# Reshaping a nanobody against a tapeworm lipocalin-like protein

Our target was a lipocalin/cytosolic fatty-acid binding domain-containing protein from Diphyllobothriidae: MDKFIGTWKLENNENFVDYLNRLGAPALVSKFVNRQPVKVYIRQEGDEYIIESVTAAIKITTNFKLDETFEEPIMGESTAKNKSLIRLENGVLHYRQRGKKPREKKEQESNSTWSVDGDRLNVVS

Our starting binder, and first running best, was this nanobody: EVQLVESGGGVVQPGGSLRLSCVASRITYGLQSMAWYRQTPGNQRDWLATILLSGSTFYADSVKGRFTVSRDNAKNTVYLQMNSLRPEDTALYYCRDLFTPYWGQGTLVTVSS

Folding the sequences together gives this model.
């Protein structure tokens, strides 16, 4: 985890534009948000880790312990939550999010890998 | 459930001003980015203005220079200051979080001589 502690700058995700447009944001707004960097702050507090992801449009804070399932909010939902798990294997974080939105018929699962390469944080879905 | 309560609507003469308020509760990530829309009968909701978490603001051409969106994070409130109102601004006005698909009841603005 020590390699991940710090402040990181990421390119935004094209799926984020599609998400905002689907919810009625005009192209002017969604394109502006997509051009802005995503800042990621990773820190440790005791035996817990904190990932803060900050964009022009939203700030998301994730508190977790490695190898322990935890609950976190689903974007756009006030009560529905993901059941998530973060594991560190060979210097790579494996981030699994599993949850169901109230308006969807089946549970969704998202997986990403997080790695450090020099001064870069790579997030691959 | 996210709850968004619009208020401040009323009847005003052309050229008048109103300030609408949008109070947010039960927002998953706190007050983030918010947008204002309006709707006339038989039509889709039209986007008017957006204020992002960063403080950046955006306006539809039809309201630029007349409407101003702002917020007070301590009160979890977003405002729409509407100046130089015209009869065509008569509509039901809504606020909404950029990331939730839910609508409130809206607040009615009537601009008539």

Let's begin with the site. The binder's CDR2 lay against the target's helical L28, V29 and F32 and its loop around A56. CDR3 reached the target's helical F16, Y19 and L20 and its loop around G76, while CDR1 met target I58, I60 and P73. Numbering runs sequentially along each chain, not by an antibody scheme. Every structure and binding change here was computed, not measured.

## 1. Y29F/L53F/F99L

Carrying Y29F/L53F/F99L, the binder was predicted to bind far worse than the running best. All three original side chains, one per CDR, had touched target I58, and binder F99 had also nestled among target F16, Y19, L20 and M75. The mutant could not be placed reliably, so we could not tell which swap mattered.

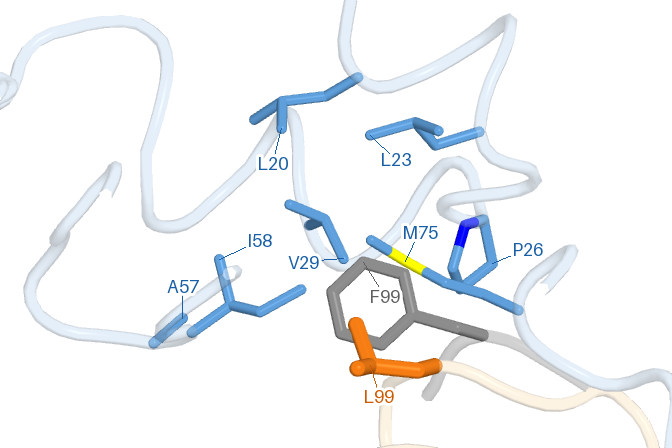
F99L is shown with the old side chain gray, the new one orange, and target residues including L20, I58 and M75 blue. Here and below, any dashes link polar atoms that lie close in one sampled model; a bond that most other predictions lack is treated as absent in the text.

## 2. L53I/Y102N

L53I/Y102N was computed to be highly unfavorable for binding. In CDR2, isoleucine still lay along target A57, I58 and K59 but lost the backbone hydrogen bond to A56, perhaps because branching so near the backbone constrained the loop. In CDR3, the shorter asparagine traded hydrogen bonds with target E77 and R103 for one with S78.

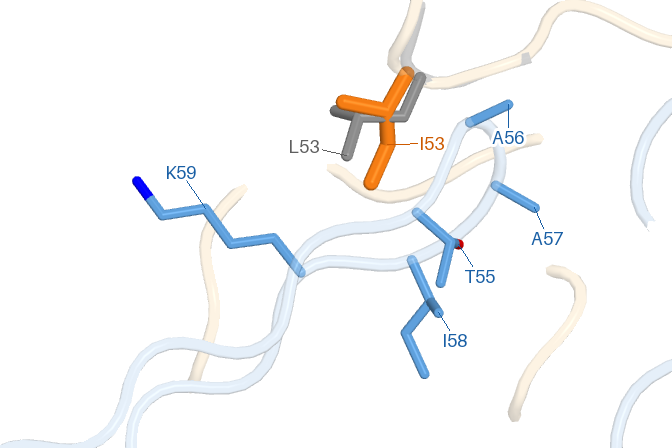
L53I is shown beside target residues T55 through K59.

## 3. L53F/S54R

Following L53F/S54R, the binder was expected to hold the target much more weakly. Both CDR2 positions had made backbone hydrogen bonds with target A56. Arginine may have crowded a close approach that suited serine, but without a trustworthy structure that remained a guess.

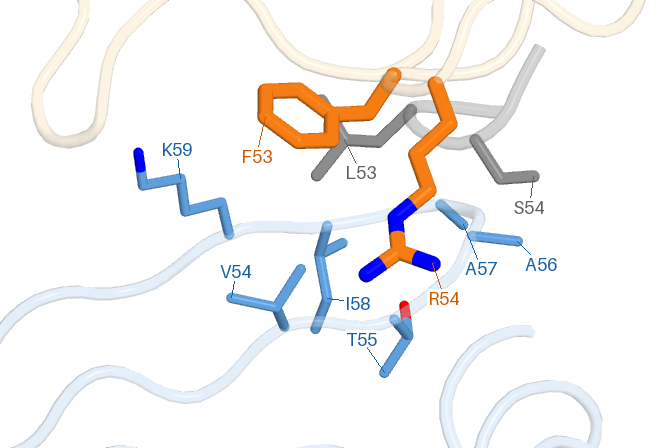
L53F and S54R appear alongside target residues V54 through K59.

## 4. L53V/R96Y/L98M/Y102A

When L53V/R96Y/L98M/Y102A was introduced, predicted binding weakened sharply, and no dependable arrangement emerged. Binder R96 had hydrogen-bonded to the backbone of target L23, and binder Y102 to target E77 and R103. Alanine could make no such side-chain bonds, and valine again branched near the CDR2 backbone. Any of the swaps could have contributed.

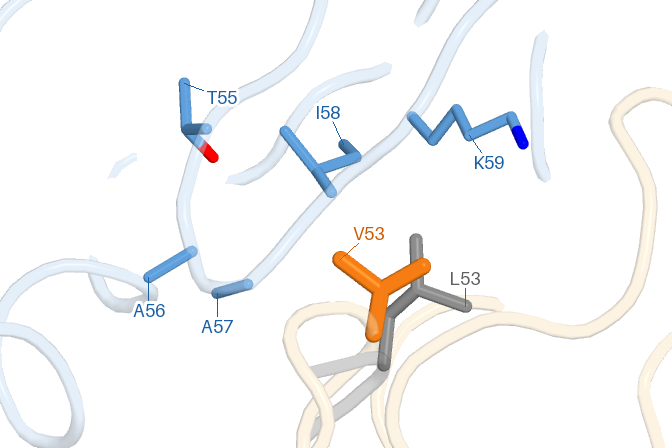
L53V is drawn next to target A56, A57, I58 and K59.

## 5. S33E/L98T/F99W/Y102R

If S33E/L98T/F99W/Y102R were made, the prediction said, binding would probably be badly compromised. Binder S33 had hydrogen-bonded to the backbone of target A57, while binder L98 and F99 had touched target L20. Adding charge, polarity and bulk around this greasy patch plausibly spoiled the fit, though the mutant's placement was too uncertain to check.

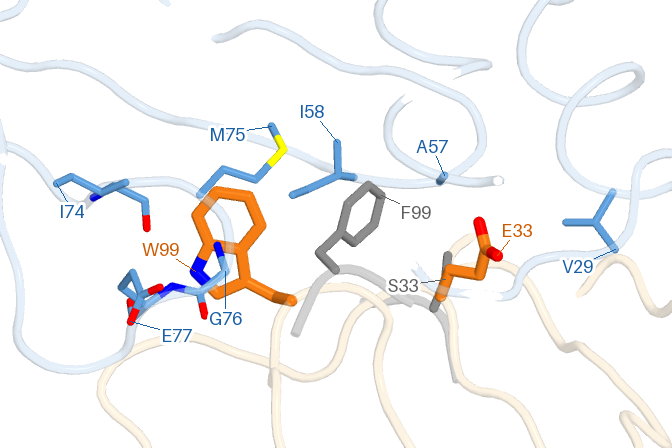
F99W and S33E are laid onto the earlier design's pose, near target V29, A57, I58 and M75.

## 6. Y29F/S56F

The mutant Y29F/S56F was classed as strongly reducing predicted affinity. Without its hydroxyl, the CDR1 ring kept target I60 and P73 but let go of I58. The new CDR2 phenylalanine touched target F32, as serine had, and framework Y37 lost its hydrogen bond to target G24. These modest shifts did not explain so large a drop.

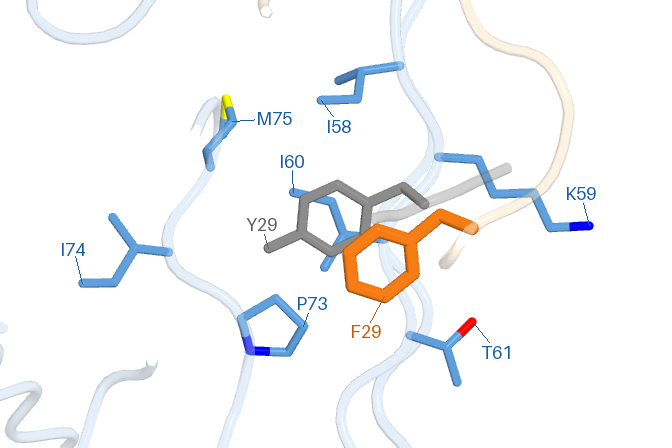
Y29F is shown with target I58, I60 and P73.

## 7. T28E/Y29H/L52V

Carrying T28E/Y29H/L52V, the binder was modelled as binding worse than the running best. The CDR1 glutamate gained a salt bridge to target K81, but the neighboring histidine kept only target P73. In CDR2, valine held target A56 while losing F32, V33 and A57. The new charge pair apparently could not repay the lost hydrophobic contact.

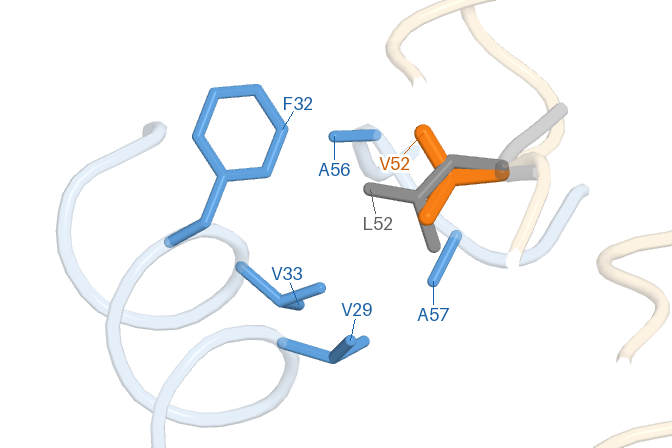
L52V appears among target F32, V33, A56 and A57.

## 8. Y29M/L98E/T100K

Y29M/L98E/T100K was very unfavorable for predicted binding, and the complex had no reliable structure. In CDR3, L98 had rested on target L20, and T100 on target G76. Both became charged, and charges are costly to strip of water. That may have hurt, as may losing the CDR1 ring.

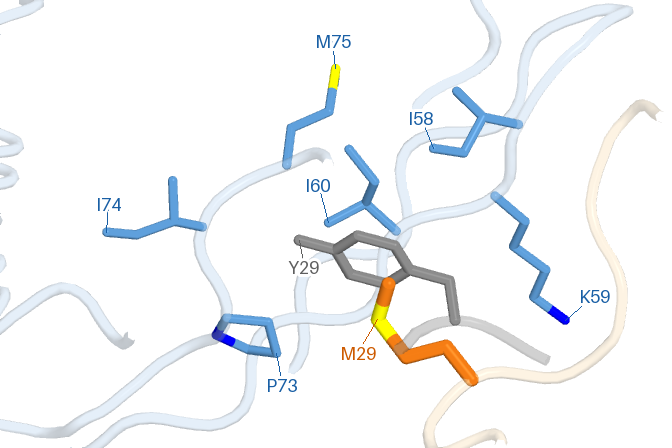
Y29M is overlaid on the earlier design's pose, beside target I58, I60 and P73.

## 9. T28L/S33W/S56D/F99W

Following T28L/S33W/S56D/F99W, the binder was predicted to bind more weakly. Its W99 left the helical patch for target I60, P73, I74 and M75, while its W33 reached target L20 and L23. The new CDR1 leucine found no lasting partner, and binder R96 lost its hydrogen bond to target L23. The bulky tryptophans seemed to fit only by rearranging the interface.

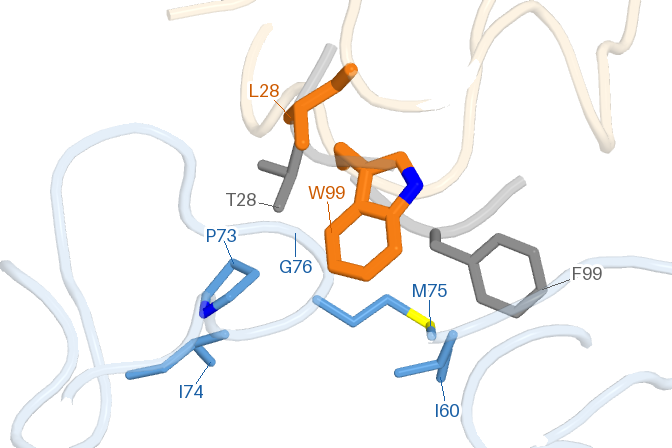
F99W and T28L are shown near target I60, P73 and M75, with the old binder laid onto the new pose.

## 10. T28I/T100S

When T28I/T100S was introduced, computed binding improved. In CDR1, the more hydrophobic isoleucine kept target P73 and reached E77 and S78. In CDR3, serine stayed against target G76 and added a hydrogen bond to its backbone, perhaps because shedding a methyl freed the hydroxyl to turn. Either swap could have been responsible, and both went forward in the new running best.

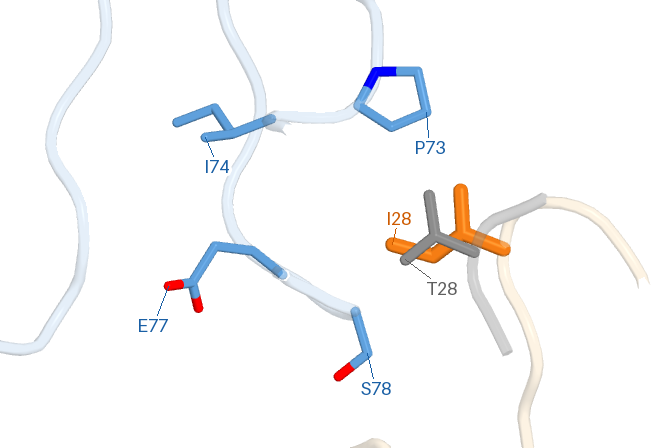
T28I is drawn with target P73, I74, E77 and S78.

## 11. S54D/F99L

If S54D/F99L were made, binding would probably be about the same, according to the prediction. Aspartate preserved the CDR2 backbone bond with target A56. In CDR3, leucine gave up target L20 and A57 but retained F16, Y19, I58 and M75, suggesting that this patch did not demand an aromatic ring. The running best stayed as it was.

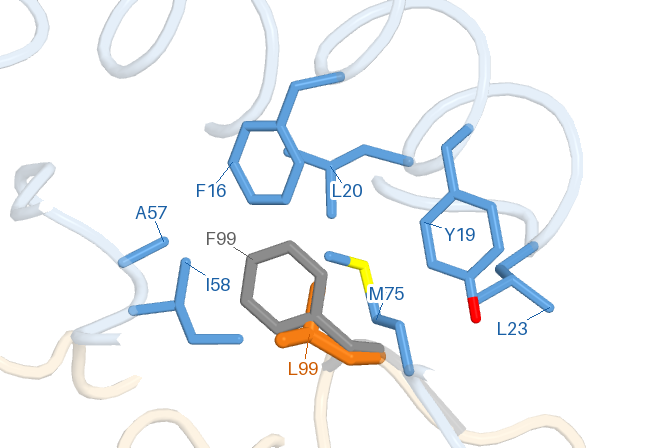
F99L is shown among target F16, Y19, L20, I58 and M75.

## 12. L53F/L98I/F99L

The mutant L53F/L98I/F99L was classed as enhancing predicted affinity and became the running best. Binder F53 kept the backbone bond with target A56 and lay along A57, I58 and K59. Binder I98 and L99 both touched target L20. The partners hardly changed, so a subtler improvement in fit was only an inference.

Recall that L53F and F99L were also in the first mutant. There they came with Y29F and without L98I or T28I/T100S, so their surroundings evidently mattered.

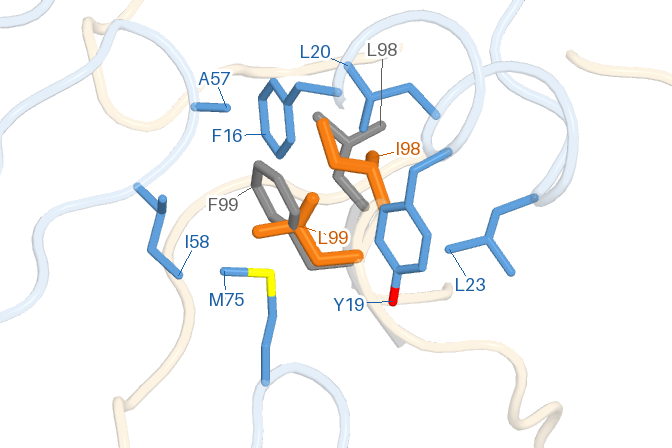
F99L and L98I appear beside target F16, Y19, L20 and L23.

## 13. S33G/S100K

Carrying S33G/S100K, the binder was expected to bind far worse than the running best. Glycine removed the CDR1 hydroxyl, losing the backbone bond to target A57 and only grazing that residue. In CDR3, lysine bonded to target S78 instead of the G76 backbone, and binder L99 lost target M75. The serines may have served as short tethers to the target's loops.

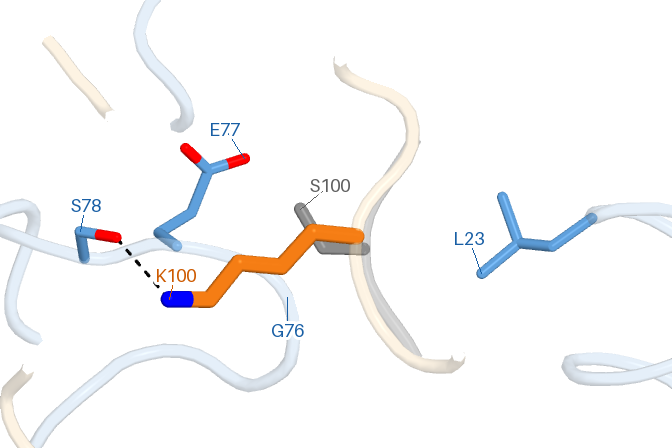
S100K is shown with target L23, G76, E77 and S78.

## 14. R26E/G30N/Q32N/S54D

R26E/G30N/Q32N/S54D was favorable for predicted binding, and all four swaps entered the running best. In CDR1, E26 and N30 had no persistent partners, and the shorter N32 gave up target I58 and a hydrogen bond to K59. Binder I28 and Y29 both left target P73, with Y29 replacing I28 against target S78. In CDR2, D54 kept serine's contacts with target A56. These contacts did not account for the gain.

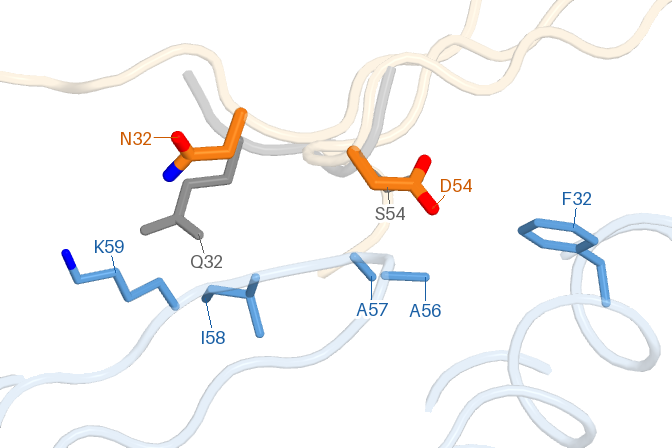
S54D and Q32N are drawn near target A56, A57, I58 and K59.

## 15. L52Q/F58L

Following L52Q/F58L, the binder was computed to bind much more weakly and could not be positioned with confidence. In CDR2, L52 had touched target F32 and A56, while F58 had covered target L28, V29 and F32. A polar amide and a smaller side chain probably matched this hydrophobic helix face less well.

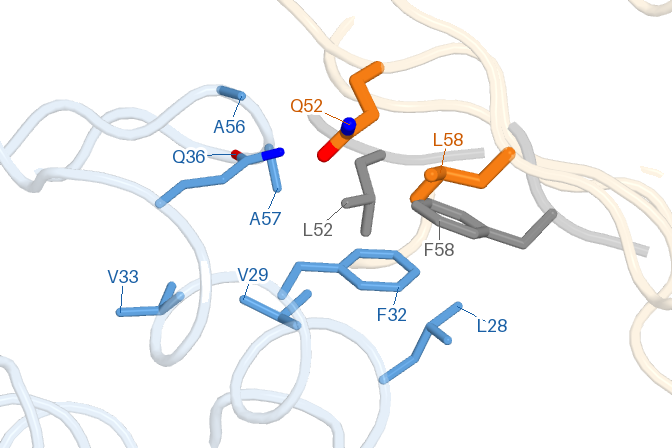
L52Q and F58L are shown with target L28, V29, F32 and A56.

## 16. N32Q/F58H

When N32Q/F58H was introduced, modelled binding fell steeply. In CDR1, glutamine recovered target I58 and the hydrogen bond to the K59 backbone. In CDR2, however, the more polar histidine lost target L28 and V29, keeping only F32. Since earlier running bests had carried that glutamine, histidine was the likelier cause, though it was not tested alone.

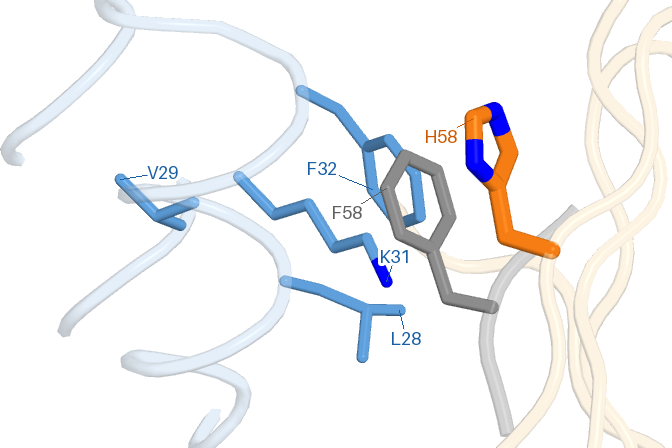
F58H appears next to target L28, V29, K31 and F32.

## 17. S56N/F58Y

If S56N/F58Y were made, binding would be expected to suffer severely. Neither new CDR2 residue stayed in contact: asparagine left target F32, and tyrosine left target L28, V29 and F32. Framework W47 also lost target L28. Even an added hydroxyl may have been unwelcome on this nonpolar surface, although the asparagine could have shared the blame.

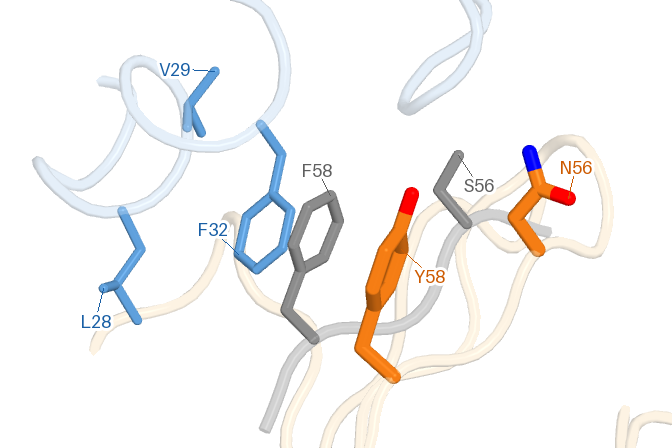
F58Y and S56N are drawn beside target L28, V29 and F32.

## 18. F53V/D54L/S56Y/P101D

The mutant F53V/D54L/S56Y/P101D was classed as greatly reducing predicted affinity, and it yielded no credible complex. It altered both CDR2 residues that had bonded to target A56, added bulk beside target F32, and removed the CDR3 proline that had leaned on target R103. Disturbed loop shapes were a plausible cause, but no single swap could be blamed.

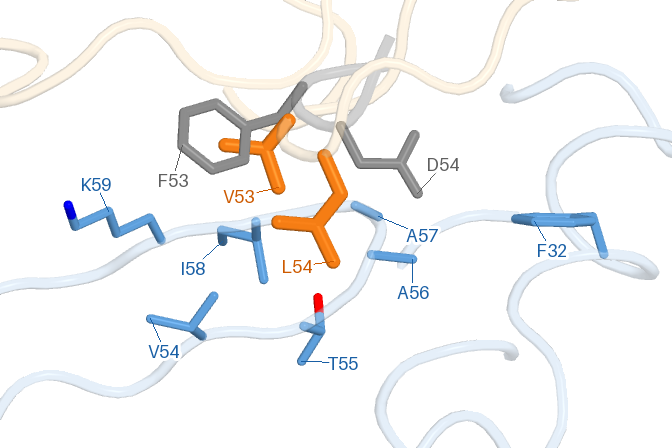
F53V and D54L are shown near target F32 and V54 through K59.

## What this target wanted

The best design overall was mutant 14, predicted to bind far better than the start. It combined T28I/T100S, L53F/L98I/F99L and R26E/G30N/Q32N/S54D, and its interface was modelled with confidence.

Its sequence was: EVQLVESGGGVVQPGGSLRLSCVASEIIYNLNSMAWYRQTPGNQRDWLATILFDGSTFYADSVKGRFTVSRDNAKNTVYLQMNSLRPEDTALYYCRDILSPYWGQGTLVTVSS

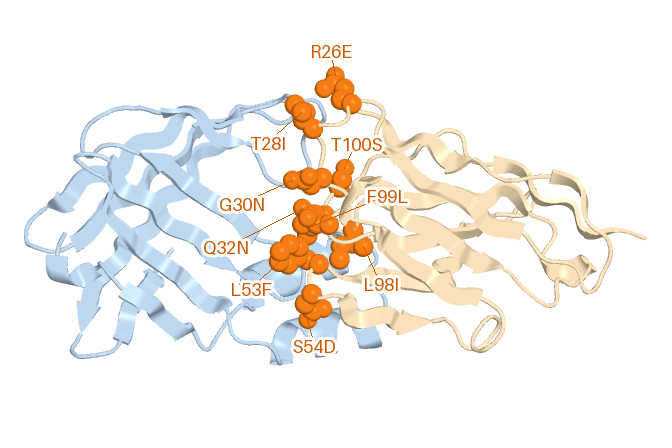
The whole final complex is shown with the target pale blue, the binder pale orange, and side chains that differ from the start as orange spheres.

So what should we take away? Swaps always came in groups, so each lesson is an inference. Above all, the predictions favored hydrophobic cover for the target's helices. Binder F58, helped by W47, T50 and L52, covered the surface around target L28, V29 and F32. Binder I98 met target L20, and binder L99 fitted among target F16, Y19, I58 and M75.

They also favored hydrogen bonds to the target's backbone. Small serines at binder positions 33 and 100 held target A57 and G76, binder R96 held target L23, and the backbones of binder F53 and D54 held target A56. Beyond these, binder Y102 lay against target E77 and R103, hydrogen-bonding to E77.

The predictions went against mutants with valine or isoleucine at binder position 53, polar residues at 98, tryptophan at 99 or lysine at 100, and against every mutant that replaced binder Y29, L52, S56, F58 or Y102. What they favored was snug nonpolar side chains on the helices, with small hydrogen-bonding ones where the target's loops came close.